# Minibinder mutations against a MarR-type protein

The target is an HTH marR-type domain-containing protein.

Target sequence: MYQPTVNRELFDALSLVNRKLRAVFDARVKERGLTLSRARALFALTRKDGLNQRELADELDIETPTLVRLLDGMEKQGFIERRVEASDRRAKQIHMTEFGCSVADEILRLADEIRAEVLQGIDAAELAVTQRVVRAIADNVQSLARE

Starting binder: SKEEVFLFVAKFYLLELLSILTGDGGEDEDAMKRLLDAAKSDKSHDEIEEIVKEIAKEMGIPELSEDKIEEFFFFFDALRRFVQRYLRANQ

Every structure here is computed, and every binding outcome is inferred from those models rather than measured.

## 1. S19Q and G25D

Do S19Q and G25D improve or worsen binding to the target?

Prediction: They improve it, and this becomes the working design. Binder S19 only rests against target R19, whereas glutamine hydrogen-bonds to that residue's backbone and to target R22. In the nearby loop, aspartate adds salt bridges to target R19 and K20. Both mutations plausibly suit this positively charged patch.

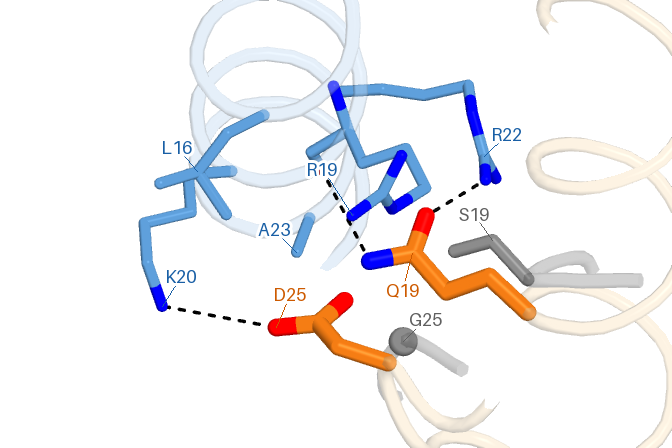
S19Q and G25D near target R19, K20 and R22, with old side chains gray, new ones orange and target residues blue. Only one of the repeated predictions is pictured each time, with dashes for its possible hydrogen bonds; only those that persist from model to model count as bonds in the text.

## 2. D77I and R81Q

Does the D77I, R81Q variant outperform the working design?

Prediction: No, it underperforms badly. Isoleucine still touches target I62 and E63 but loses aspartate's hydrogen bonds to the target's E63 backbone and T66. Glutamine reduces a salt bridge with target D61 to a hydrogen bond. Either loss could matter.

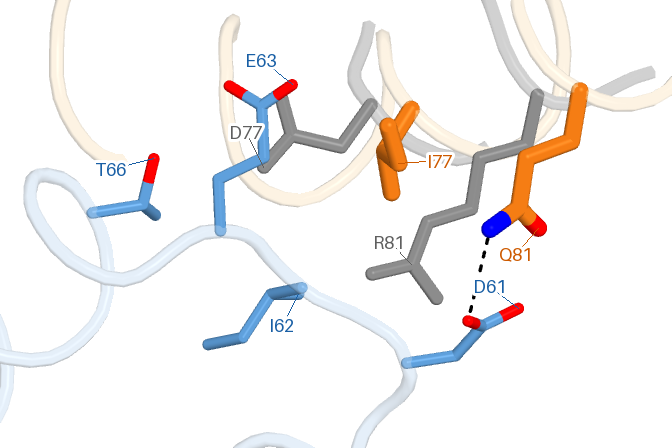
D77I and R81Q beside target D61, I62, E63 and T66.

## 3. E71N and R81N

Are E71N and R81N expected to increase affinity?

Prediction: Yes, an increase is expected, and both are kept. Binder N71 preserves hydrogen bonding to target S37 while removing a negative charge near target D26, probably easing repulsion. Binder N81 trades the salt bridge with target D61 for hydrogen bonds to its side chain and backbone.

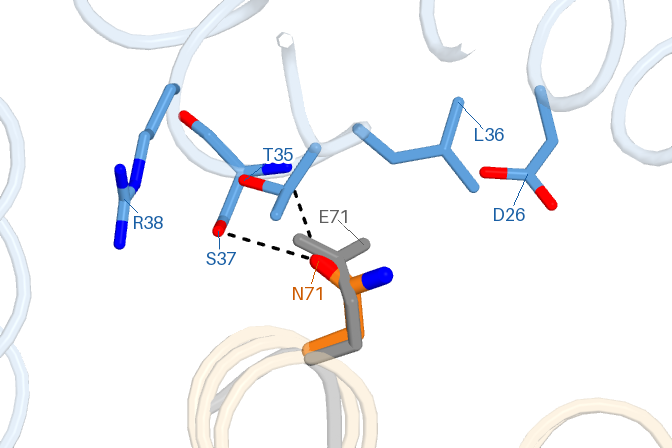
E71N beside target D26, T35 and S37.

## 4. D67I, D77P and R85K

Do D67I, D77P and R85K help or hurt binding?

Prediction: They hurt it severely, leaving no reliable bound arrangement. Previously, binder D67 touched target T35, binder D77 hydrogen-bonded to target E63 and T66, and binder R85 paired with target D61. Proline may disrupt helix 4, though its effect is not isolated.

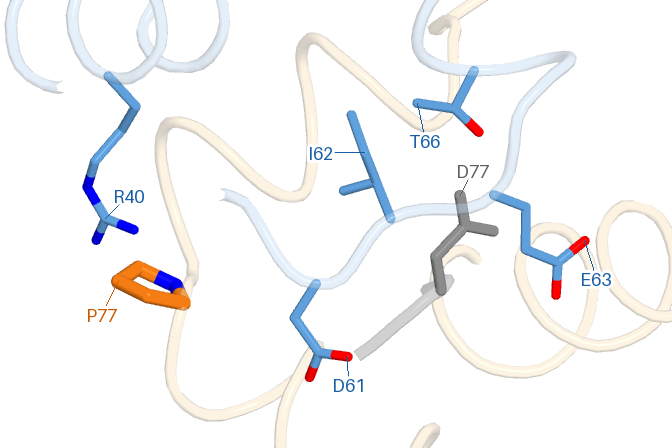
D77P overlaid on the working design's pose, near target I62, E63 and T66.

## 5. E49L and D67L

Does the E49L, D67L variant bind better than the working design?

Prediction: No, it does far worse, and its placement on the target is uncertain. Leucine cannot reproduce binder E49's salt bridge to target R69, and may suit polar target T35 less well than binder D67 does.

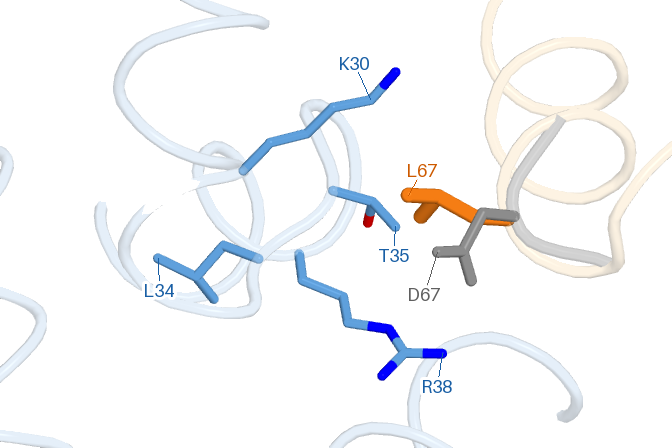
D67L overlaid on the working design's pose, near target T35 and R38.

## 6. A78P and N81K

Should A78P and N81K raise affinity?

Prediction: No; little change is expected, and neither is kept. Proline makes fuller contact with target D61 than alanine does. Lysine replaces asparagine's hydrogen bonds to that residue with a salt bridge and bonds to the target's I62 backbone, perhaps an even trade.

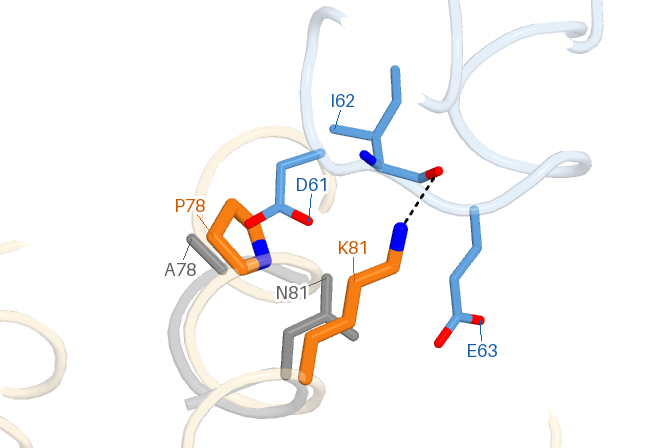
A78P and N81K beside target D61, I62 and E63.

## 7. K2S, S44T and H45Y

Do K2S, S44T and H45Y improve or worsen binding?

Prediction: Neither; they look neutral, so the working design stands. Binder positions 2 and 44 hardly engage the target. Histidine hydrogen-bonds to target E63 and lies against target P65 and T66, while tyrosine only grazes them, suggesting those contacts are dispensable.

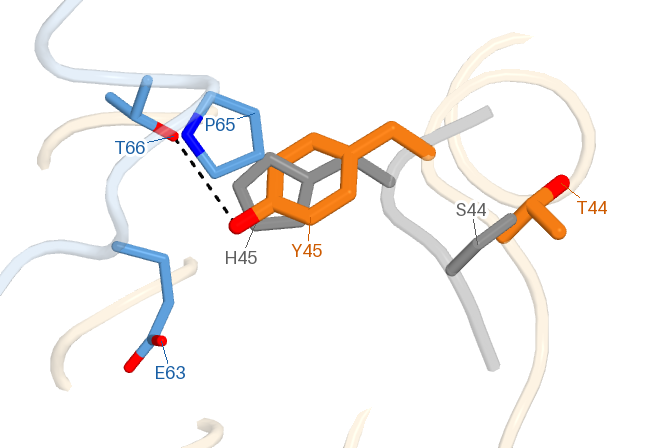
H45Y and S44T with target E63, P65 and T66.

## 8. E16V and Q19S

Does the E16V, Q19S variant outperform the working design?

Prediction: No, it falls far short, with no dependable binding position. Valine cannot form binder E16's salt bridge with target R22, which binder Q19 also hydrogen-bonds. The starting binder docks with serine at 19, making valine the likelier cause.

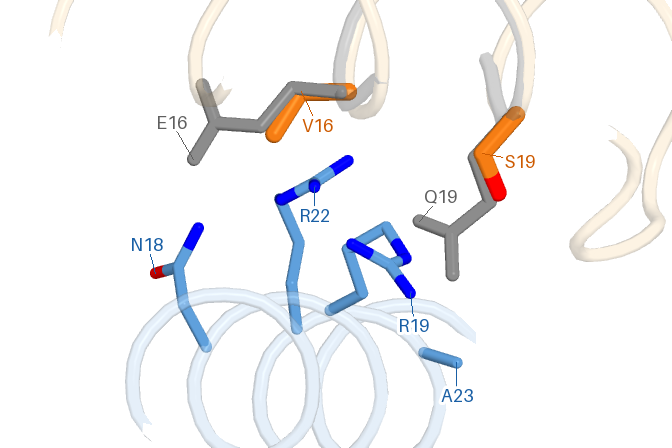
E16V and Q19S overlaid on the working design's pose, near target N18, R19 and R22.

## 9. L15Y and E70D

Are L15Y and E70D expected to increase affinity?

Prediction: No; a decrease is expected. Tyrosine leans on target R19 as leucine does. Aspartate pairs with target R69 but gives up glutamate's hydrogen bonds to target T35 and S37 and salt bridge to target R38. That network seems to need the longer side chain.

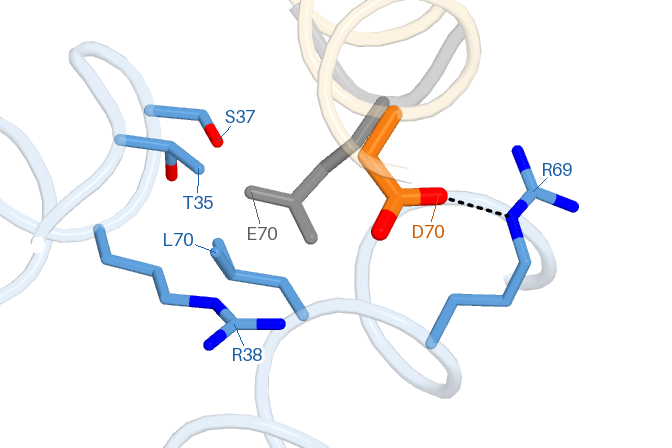
E70D among target T35, S37, R38 and R69.

## 10. F74L, D77E and N81G

Do F74L, D77E and N81G strengthen or weaken binding?

Prediction: They weaken it greatly. Binder F74 nestles among target S37, R40, L60, I62 and L70; leucine misses both target leucines. Glycine loses the hydrogen bonds to target D61. Glutamate retains aspartate's bonds, so the other mutations look more suspect.

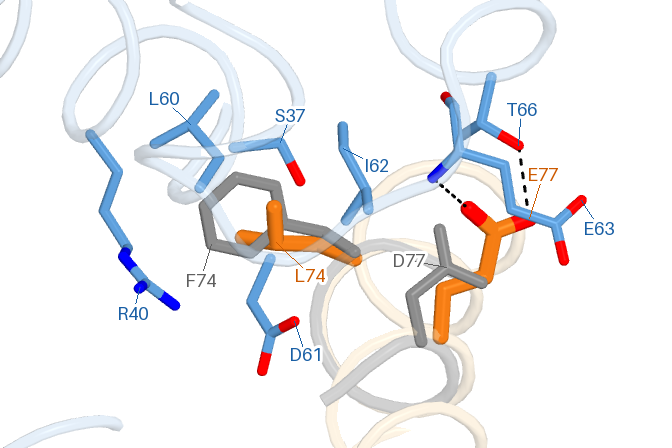
F74L and D77E near target R40, L60, I62 and E63.

## 11. D25E and F74V

Does the D25E, F74V variant beat the working design?

Prediction: No, it is much worse. Valine loses target R40, L60 and L70, while binder E25 keeps the salt bridge to target K20 but not R19. Alongside design 10, this suggests the pocket needs phenylalanine's bulk.

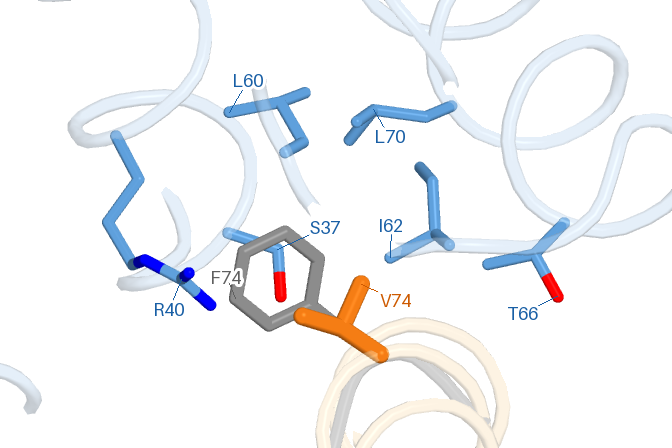
F74V among target S37, R40, L60, I62 and L70.

## 12. E16D, I61V and A78Q

Should E16D, I61V and A78Q increase affinity?

Prediction: Yes, an increase is expected, and all three join the working design. Binder D16 keeps the salt bridge to target R22 and adds hydrogen bonds with target N18 and R22. Binder Q78 reaches farther than alanine, hydrogen-bonding to the target's L60 backbone. These bonds may explain the gain, since binder position 61 makes no stable contact before or after.

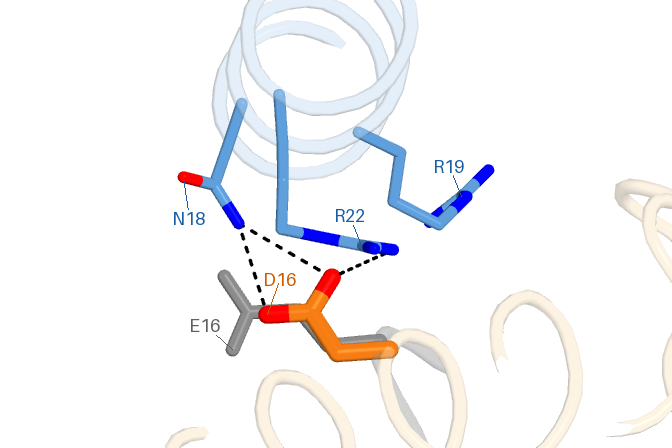
E16D beside target N18, R19 and R22.

## 13. I69W and Q78H

Do I69W and Q78H improve or worsen binding?

Prediction: Neither; they look neutral and are not kept. Like glutamine, histidine bonds to the target's L60 backbone and touches target D61. Tryptophan merely brushes target R69 from a previously unengaged position.

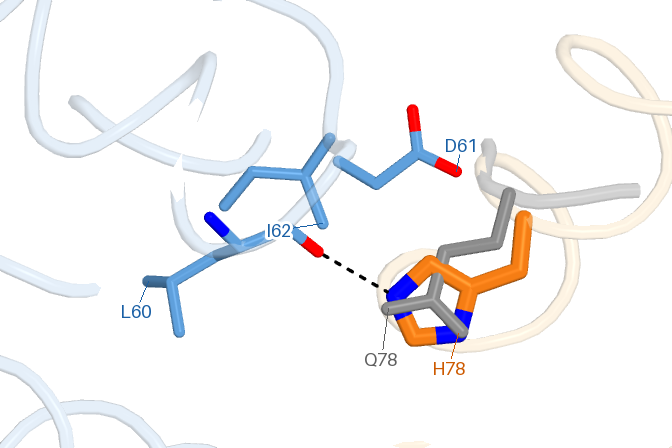
Q78H beside target L60, D61 and I62.

## 14. F8Y and D77P

Does the F8Y, D77P variant outperform the working design?

Prediction: No, it underperforms by a wide margin. The ring at binder position 8 leaves target F11 and hydrogen-bonds to the target's R8 backbone and D12. Proline forfeits aspartate's bonds to target E63 and T66, a likely cost given designs 2 and 4.

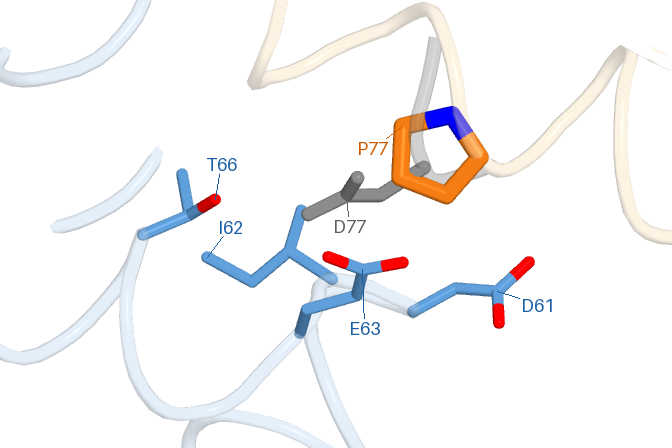
D77P beside target I62, E63 and T66.

## 15. F8S and Q78M

Are F8S and Q78M expected to raise affinity?

Prediction: No; it should stay similar, and the working design is unchanged. Serine still touches target F11, so a ring seems optional there. Methionine loses the bond to the target's L60 backbone but lies against target D61 and I62, which may compensate.

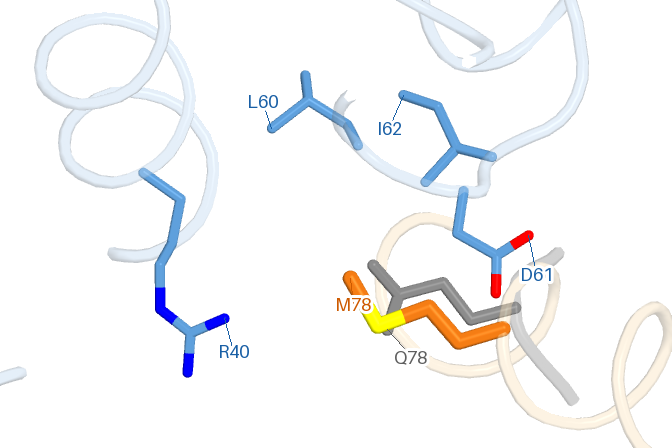
Q78M beside target L60, D61 and I62.

## 16. I20V and D77I

Do I20V and D77I help or hurt binding?

Prediction: They hurt it greatly. The shorter valine loses contact with target R22. Isoleucine fits against target I62, E63 and T66 without aspartate's hydrogen bonds. Those bonds apparently outweigh repulsion from target E63, although binder D77 is never mutated alone.

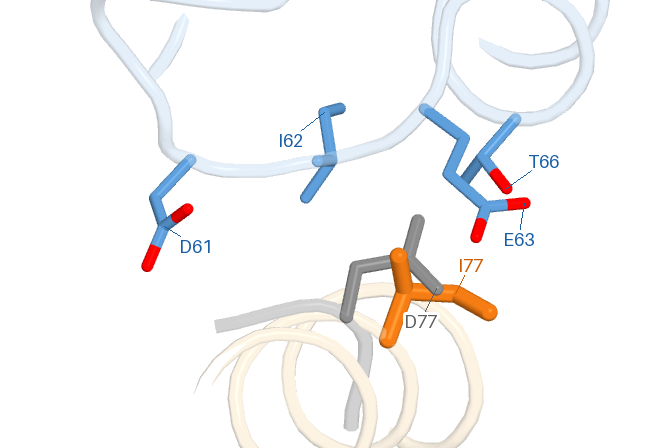
D77I beside target I62, E63 and T66.

## What does this target want from a binder?

Design 12 is the best overall and is predicted to bind far better than the start. It carries E16D, S19Q, G25D, I61V, E71N, A78Q and R81N.

Final binder: SKEEVFLFVAKFYLLDLLQILTGDDGEDEDAMKRLLDAAKSDKSHDEIEEIVKEIAKEMGVPELSEDKIENFFFFFDQLRNFVQRYLRANQ

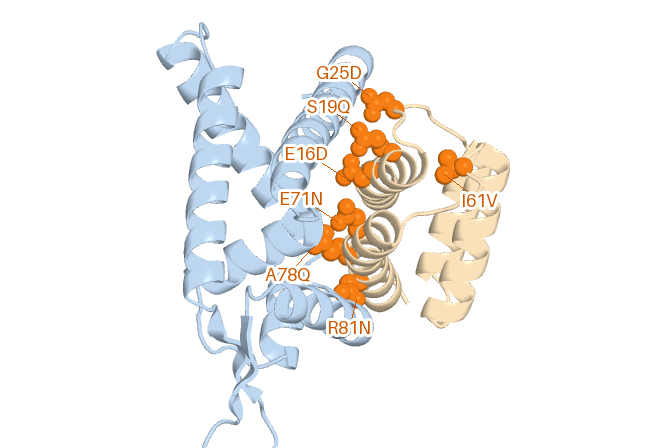
The final complex, with the target pale blue, the binder pale orange and mutated side chains as orange spheres.

Because mutations come in groups, individual roles are inferred. In binder helix 4, the predictions favor a long acidic side chain at 70 for target T35, S37 and R38, phenylalanine at 74 for the pocket around target L60, I62 and L70, and aspartate at 77 for the target's E63 backbone and T66. Neutral hydrogen-bonding groups suit binder position 71, facing target S37, and positions 78 and 81, facing target L60 and D61, though these last two tolerate alternatives.

In binder helix 1 and the following loop, the predictions favor aspartates at 16 and 25 and glutamine at 19, complementing target R19, K20 and R22. They disfavor shrinking binder E70 or F74 and replacing the interface's acidic residues with nonpolar ones, most consistently at binder D77.